# Mutations at the interface of a nanobody and a cupin domain

The binder, a nanobody, covered a mixed surface of strands and loops on a cupin type-2 domain-containing protein from the TACK group. Its CDR3 lay against hydrophobic and polar side chains, while CDR1 and nearby framework residues gathered around the end of the target chain. All structures and outcomes here were computed, and none reflects a measured affinity.

Target sequence: MIVRRIGNYKPFTTVDGCRIVEVIGMKTTKTKDVSVAYATVKPKQKTLTHNHEFVEVYVILKGRGVMYIDSESKPVKKGDNILIPAKKWHCIENTGKTNLKIMCICTPAFSKEKTKLRNL

Starting nanobody: QVQLQESGGGLVQPGGSLRLSCTASESIFSLYTVGWYRQISGKERELVARISPDGSSTDYSDSVKGRFTITRDNTKNTVYLQMNSLKRGDTAVYYCNAELDDEYFSANIWGQGTQVTVSS

This is the structural model for those sequences.
């Protein structure tokens, strides 16, 4: 049995200012089938637009924002679950005054090699 | 979908000056490390100068130190290369490069190049 607690792992910050901690996945548990990470987006910040060769789900744990997937956008808030199909360009914006906290689930597990940034 | 646009190349006499510009259409350009590279005919592409995202750190090849200055204006999404005291050996195609690499994201983008010719 593998039990992972958020507070026991070092976070890192991506170049867009998003604070991320992986608790299950290829870098932590060596799990290939799924990854679970927790992301924090500061007020007025927007993540870089990117896509994955894998499926992702965002579970909004706290705060509110706008989710962008390809040409669509939708307001999102605590309790919302967002399915991001593989190869869809996406980003999320924190439109609130407090941190936007998100659980990120990927299947297969997150892989940097299968992640692309939008061109400049 | 404009990536990087180089400009400012041309023909100049030895001892002259040119100013190269590298411009991106997206404000996220400010998150990238930007460099100027050159390819002298028949040789491998080589680093000329590099500047950090916030402009606080620069690096120069020995062959251009004291003559070339790299700067950036993130409000204009533009990086400049001021080339003074030009020599015939500076004749090359000059390329802009933008790099971004962290735990989750990676990008490496090249411009199309701009010709600099130093000749009398």
């Amino acid at each position: 049995m593998i039990v992972r607690r958020i507070g026991n792992y070092k976070p890192f910050t991506t170049v867009d200012g998003c604070r991320i901690v992986e608790v299950i996945g290829m870098k932590t548990t060596k799990t290939k089938d799924v990854s679970v990470a927790y992301a924090t987006v500061k007020p007025k910040q927007k993540t870089l637009t990117h896509n994955h060769e894998f499926v992702e789900v965002y579970v909004i744990l706290k705060g509110r924002g706008v989710m962008y997937i390809d040409s669509e956008s939708k307001p999102v808030k605590k309790g919302d679950n967002i399915l991001i199909p593989a190869k869809k360009w996406h980003c999320i914006e924190n439109t609130g005054k407090t941190n936007l906290k998100i659980m990120c689930i990927c299947t297969p597990a997150f892989s940097k090699e299968k992640t692309k940034l939008r061109n400049l | 979908q404009v990536q990087l646009q180089e400009s400012g190349g041309g023909l100049v006499q030895p001892g002259g000056s040119l100013r190269l510009s590298c411009t991106a259409s997206e404000s996220i350009f400010s998150l990238y490390t930007v460099g100027w590279y050159r390819q002298i005919s028949g040789k491998e592409r080589e680093l000329v100068a590099r500047i950090s995202p916030d402009g606080s750190s620069t690096d120069y090849s020995d062959s251009v130190k004291g003559r070339f200055t790299i700067t950036r204006d993130n409000t204009k999404n533009t990086v400049y290369l001021q080339m003074n005291s030009l020599k015939r050996g500076d004749t090359a195609v000059y390329y802009c490069n933008a790099e971004l690499d962290d735990e989750y994201f990676s990008a490496n983008i090249w411009g199309q190049g701009t010709q600099v010719t130093v000749s009398s």

Residues are numbered sequentially along each chain, not by an antibody scheme. Each step mutated the running best, initially the starting nanobody, and was compared with it.

## 1. Phe29Val and Tyr32Trp

Phe29Val with Tyr32Trp was expected to hurt binding severely. Both original CDR1 rings had packed against target Leu120, the last residue of the chain. The variant had no reliable pose, so the effects of shrinking one side chain and enlarging the other could not be separated.

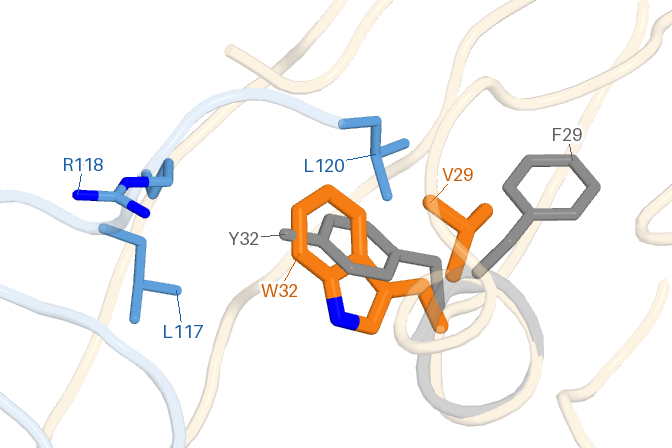
Phe29Val and Tyr32Trp laid onto the earlier pose near target Leu117, Arg118 and Leu120, with old side chains gray, new ones orange and target residues blue. Here and below, any dashes link polar atoms that lie close in one sampled model; the description keeps to bonds found in a majority of the models.

## 2. Tyr104Ser

Tyr104Ser, in CDR3, was expected to hurt. The tyrosine had rested on target Phe12, Thr14, Ile20 and Phe110, a largely hydrophobic patch. Serine is probably too small to cover it, although the variant's placement was too uncertain to show this.

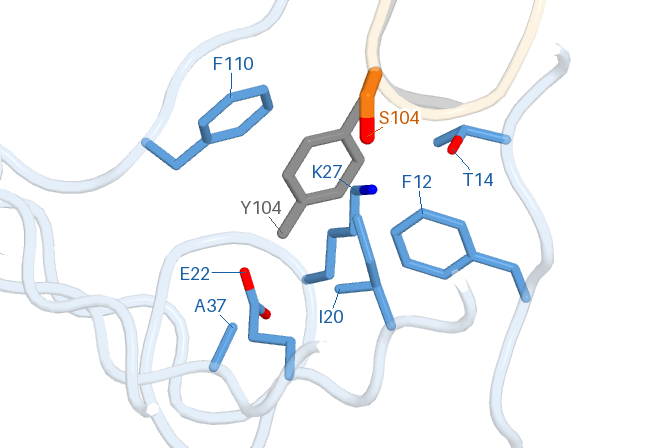
Tyr104Ser with target Phe12, Thr14, Ile20 and Phe110.

## 3. Leu31Glu and Tyr104Phe

Together, Leu31Glu and Tyr104Phe were expected to hurt greatly. Binder Leu31 had touched target Leu48, a poor partner for a charged glutamate, while phenylalanine retained the ring at position 104 without its hydroxyl. No dependable pose emerged, and this step alone could not apportion the loss.

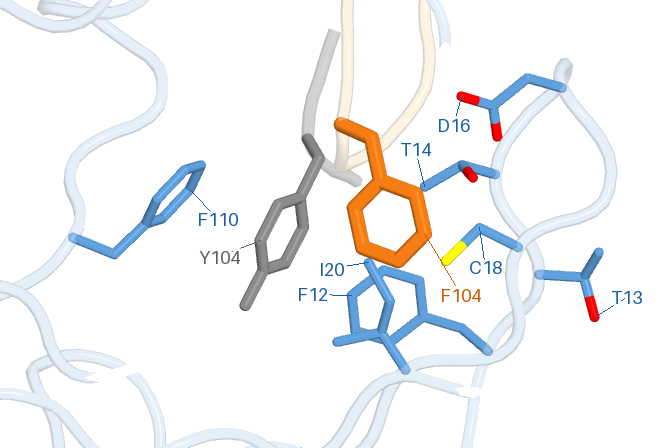
Tyr104Phe laid onto the earlier pose near target Phe12, Thr14, Ile20 and Phe110.

## 4. Leu100Phe and Tyr104Ile

Combining Leu100Phe with Tyr104Ile was expected to hurt badly. Binder Leu100 had packed against target Val15 and Leu117. A ring there may have been too bulky, or isoleucine at 104 too short for the patch around target Phe12; the unresolved pose left both possibilities open.

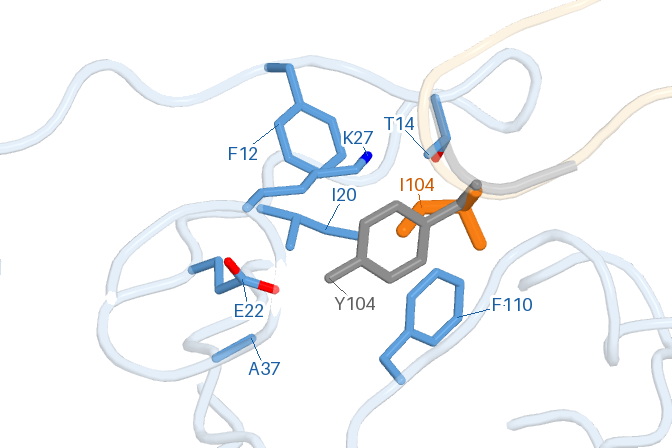
Tyr104Ile with target Phe12, Thr14, Ile20 and Phe110.

## 5. Ile28Val and Tyr32Arg

The pair Ile28Val and Tyr32Arg was expected to hurt substantially. Binder Ile28 had reached target Leu48 and Leu120, and binder Tyr32 also lay on Leu120. The mutations trimmed one hydrophobic side chain and replaced a ring with a charge, but the variant could not be placed confidently and neither was isolated.

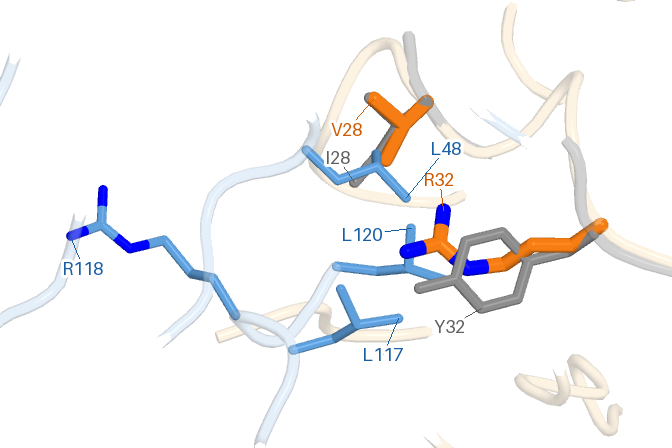
Ile28Val and Tyr32Arg laid onto the earlier pose near target Leu48 and Leu120.

## 6. Phe29Ile

On its own, Phe29Ile was expected to hurt severely. The phenylalanine had contacted target Leu120, and isoleucine gave no trustworthy pose despite being hydrophobic too. The ring's shape may have mattered, either against the target or in supporting CDR1.

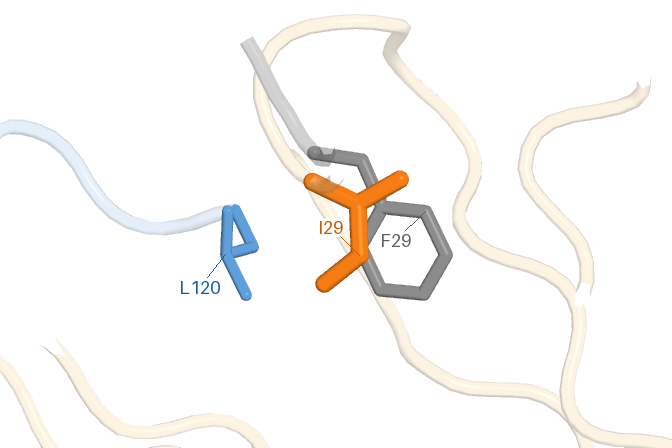
Phe29Ile beside target Leu120.

## 7. Phe29Tyr and Leu31Ile

Phe29Tyr with Leu31Ile was expected to hurt considerably. The original residues had met target Leu120 and Leu48, respectively. An added hydroxyl and a shifted branch point are modest changes, and the former contacts did not explain why the pose became so uncertain.

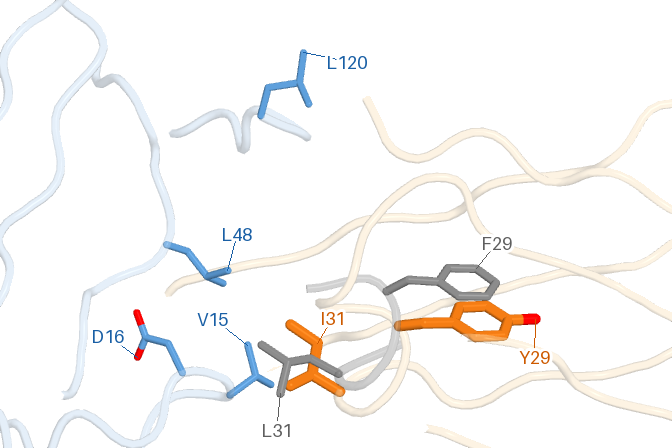
Phe29Tyr and Leu31Ile with target Val15, Asp16, Leu48 and Leu120.

## 8. Tyr32Lys and Ser106Thr

Introducing Tyr32Lys and Ser106Thr was expected to hurt greatly. Binder Tyr32 had lain against target Leu120, whereas binder Ser106 only grazed target Lys112. Losing the ring or adding a branch within CDR3 could each have contributed, and no reliable pose distinguished them.

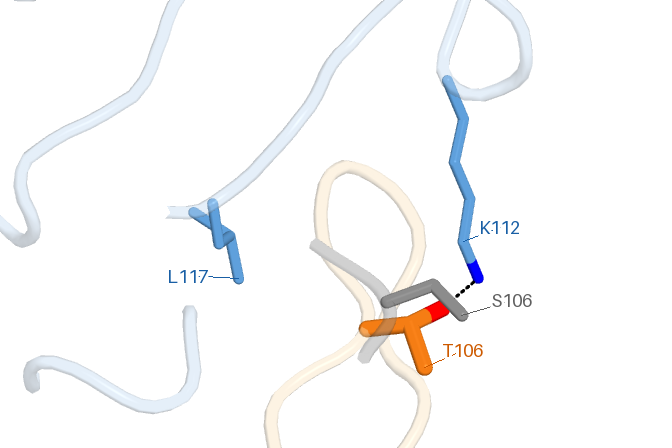
Ser106Thr near target Lys112 and Leu117.

## 9. Leu31Val and Phe105Glu

Leu31Val paired with Phe105Glu was expected to hurt badly. Binder Phe105 had sat among target Thr14, Leu48, His50, Thr115 and Leu117, sharing Leu48 with binder Leu31. Burying a carboxylate there would probably be costly, but the shorter valine may also have mattered, and the new contacts could not be established.

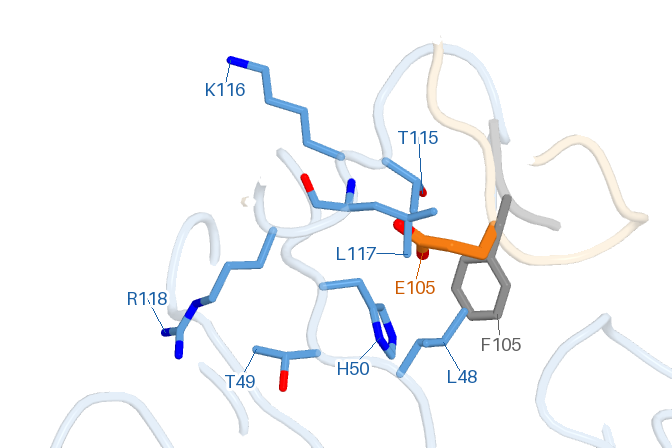
Phe105Glu laid onto the earlier pose near target Leu48, His50, Thr115 and Leu117.

## 10. Tyr104Phe

Tyr104Phe alone was expected to hurt. Phenylalanine could in principle still cover target Phe12, Ile20 and Phe110, yet the pose was uncertain. This suggested a role for the hydroxyl, although the starting contacts showed no hydrogen bond for it. The larger loss in step 3 implied an additional cost from Leu31Glu.

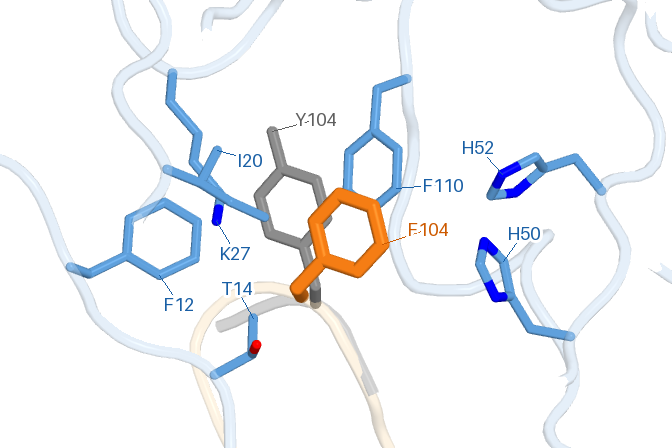
Tyr104Phe with target Phe12, Ile20, His50, His52 and Phe110.

## 11. Tyr104Trp

With Tyr104Trp, the change was expected to hurt severely. The larger ring system could not be positioned reliably on the patch around target Phe12 and Phe110. Since serine and phenylalanine had also fared worse, the site appeared to favor tyrosine's particular combination of size and polar tip.

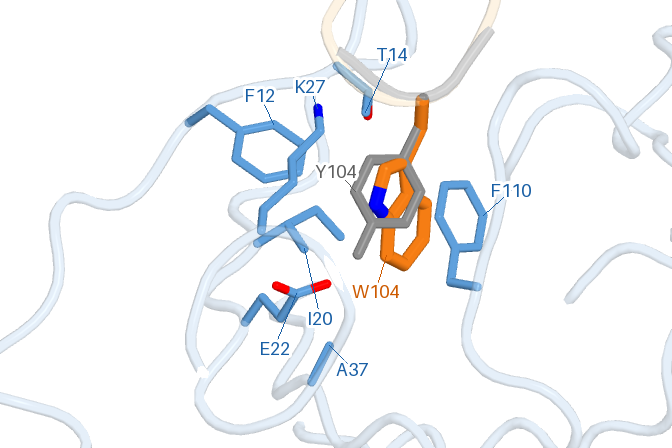
Tyr104Trp with target Phe12, Thr14, Ile20 and Phe110.

## 12. Asp102Phe and Ser106Asn

Asp102Phe and Ser106Asn were together expected to hurt substantially. Binder Asp102 had packed on target Thr14 and Val15, hydrogen bonding to the Val15 backbone and, through its own backbone, to target Lys112. Phenylalanine cannot make the side-chain bond, but with no credible pose and binder Ser106 also changed, the cause remained open.

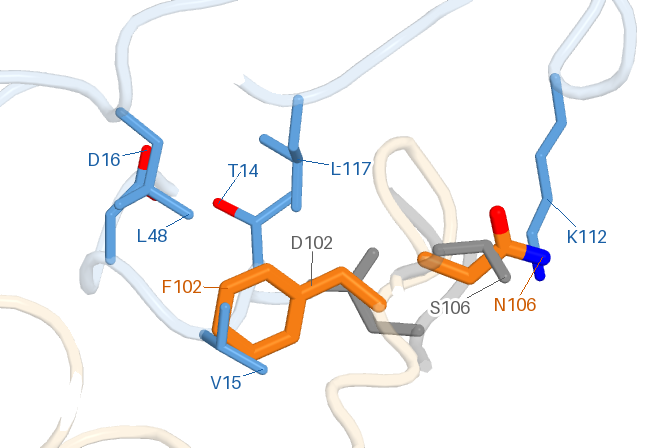
Asp102Phe and Ser106Asn laid onto the earlier pose near target Thr14, Val15 and Lys112.

## 13. Ser106Gly

The single mutation Ser106Gly was expected to hurt greatly. The serine's marginal contact with target Lys112 did not account for this, and the variant had no settled pose. Serine may have helped maintain the shape of CDR3.

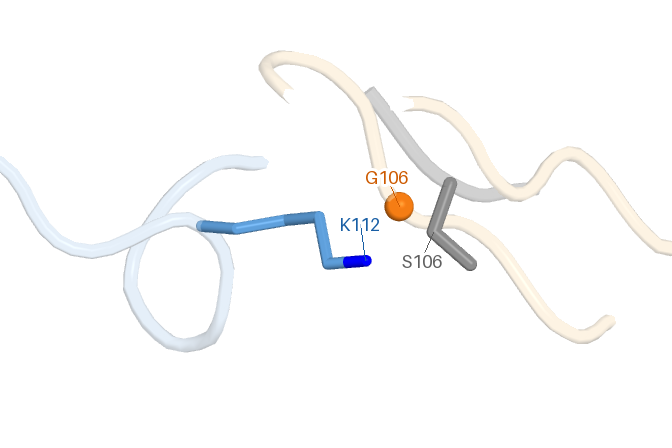
Ser106Gly near target Lys112.

## 14. Phe105Tyr

Phe105Tyr was expected to help. The ring kept its packing on target Thr14, Leu48, His50 and Leu117, lost contact with Thr115, and now touched and hydrogen bonded to Asp16. The hydroxyl thus appeared to find a polar partner while preserving most of the hydrophobic fit.

Elsewhere, binder Tyr104 gained packing and a hydrogen bond with target His50, and binder Gln3 bonded to the backbone of target Leu120. This variant became the running best.

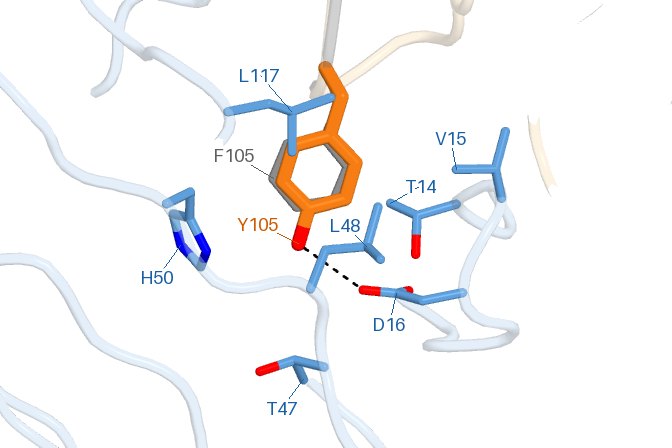
Phe105Tyr with target Thr14, Asp16, Leu48, His50 and Leu117.

## 15. Asp102Leu

Made on the Tyr105 design, Asp102Leu was expected to hurt severely. Leucine resembles aspartate in outline but cannot accept a hydrogen bond from the backbone of target Val15. Although no firm pose was obtained, this result and step 12 were consistent with a need for a small polar acceptor.

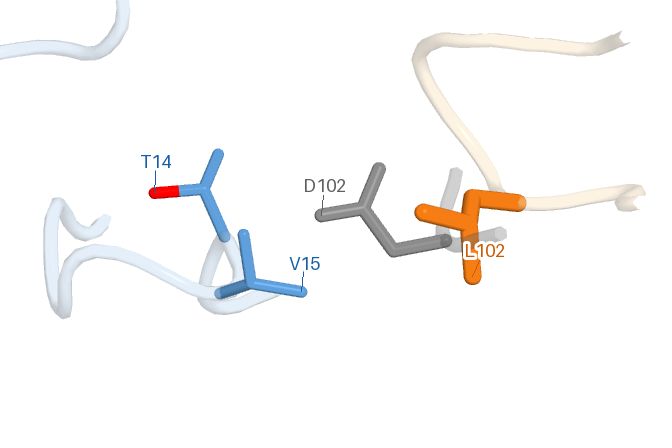
Asp102Leu beside target Thr14 and Val15.

## 16. Ile28Thr and Leu100Ile

Ile28Thr with Leu100Ile was expected to help. Binder Thr28 stayed on target Leu48 but no longer reached Leu120, while binder Ile100 retained the contacts with target Val15 and Leu117. Binder Leu31 gained contact with target Asp16, and binder Ser25 lost a backbone-to-backbone hydrogen bond with target Leu120.

These shifts offered no clear explanation, and neither mutation could be credited separately. Both were carried forward alongside Phe105Tyr.

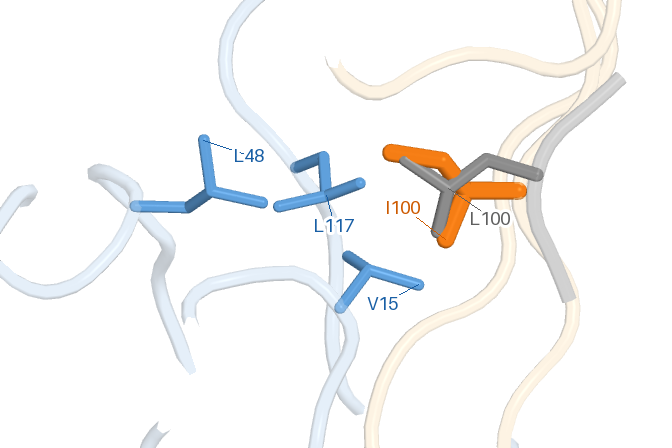
Leu100Ile with target Val15, Leu48 and Leu117.

## The best design

The best design carried Ile28Thr, Leu100Ile and Phe105Tyr. Its predicted binding was far better than that of the starting nanobody, although confidence in the modelled interface was only moderate.

Final nanobody: QVQLQESGGGLVQPGGSLRLSCTASESTFSLYTVGWYRQISGKERELVARISPDGSSTDYSDSVKGRFTITRDNTKNTVYLQMNSLKRGDTAVYYCNAEIDDEYYSANIWGQGTQVTVSS

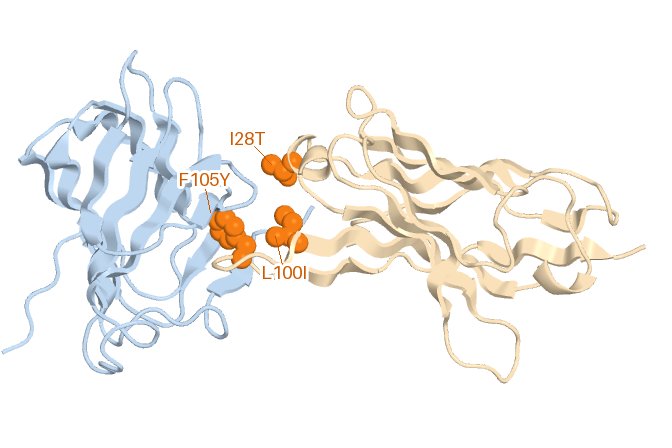
The whole final complex, with the target pale blue, the binder pale orange and side chains differing from the start as orange spheres.

## What the predictions favored

The predictions favored adjacent tyrosines in CDR3. Binder Tyr104 covered target Phe12, Thr14, Ile20 and Phe110 and, in the final model, hydrogen bonded to His50 and His52. Binder Tyr105 packed between target Thr14, Leu48, His50 and Leu117 while bonding to Asp16. Each site suited a ring with a polar tip.

Nearby, the models retained a branched aliphatic residue at binder position 100 against target Val15 and Leu117, and binder Asp102 against the Val15 backbone. Binder Asp101 formed a salt bridge with target Lys112 but was never varied. Binder Phe29 and Tyr32, with Gln3, Ala24, Ser25, Glu26 and Ile109, surrounded target Leu120, while binder Thr28 and Leu31 met target Leu48.

The predictions argued against replacing binder Tyr104, making position 102 hydrophobic, putting isoleucine at 29 or putting glycine at 106. Charged residues at binder positions 31, 32 and 105 also appeared unfavorable, though these were tested only alongside other mutations.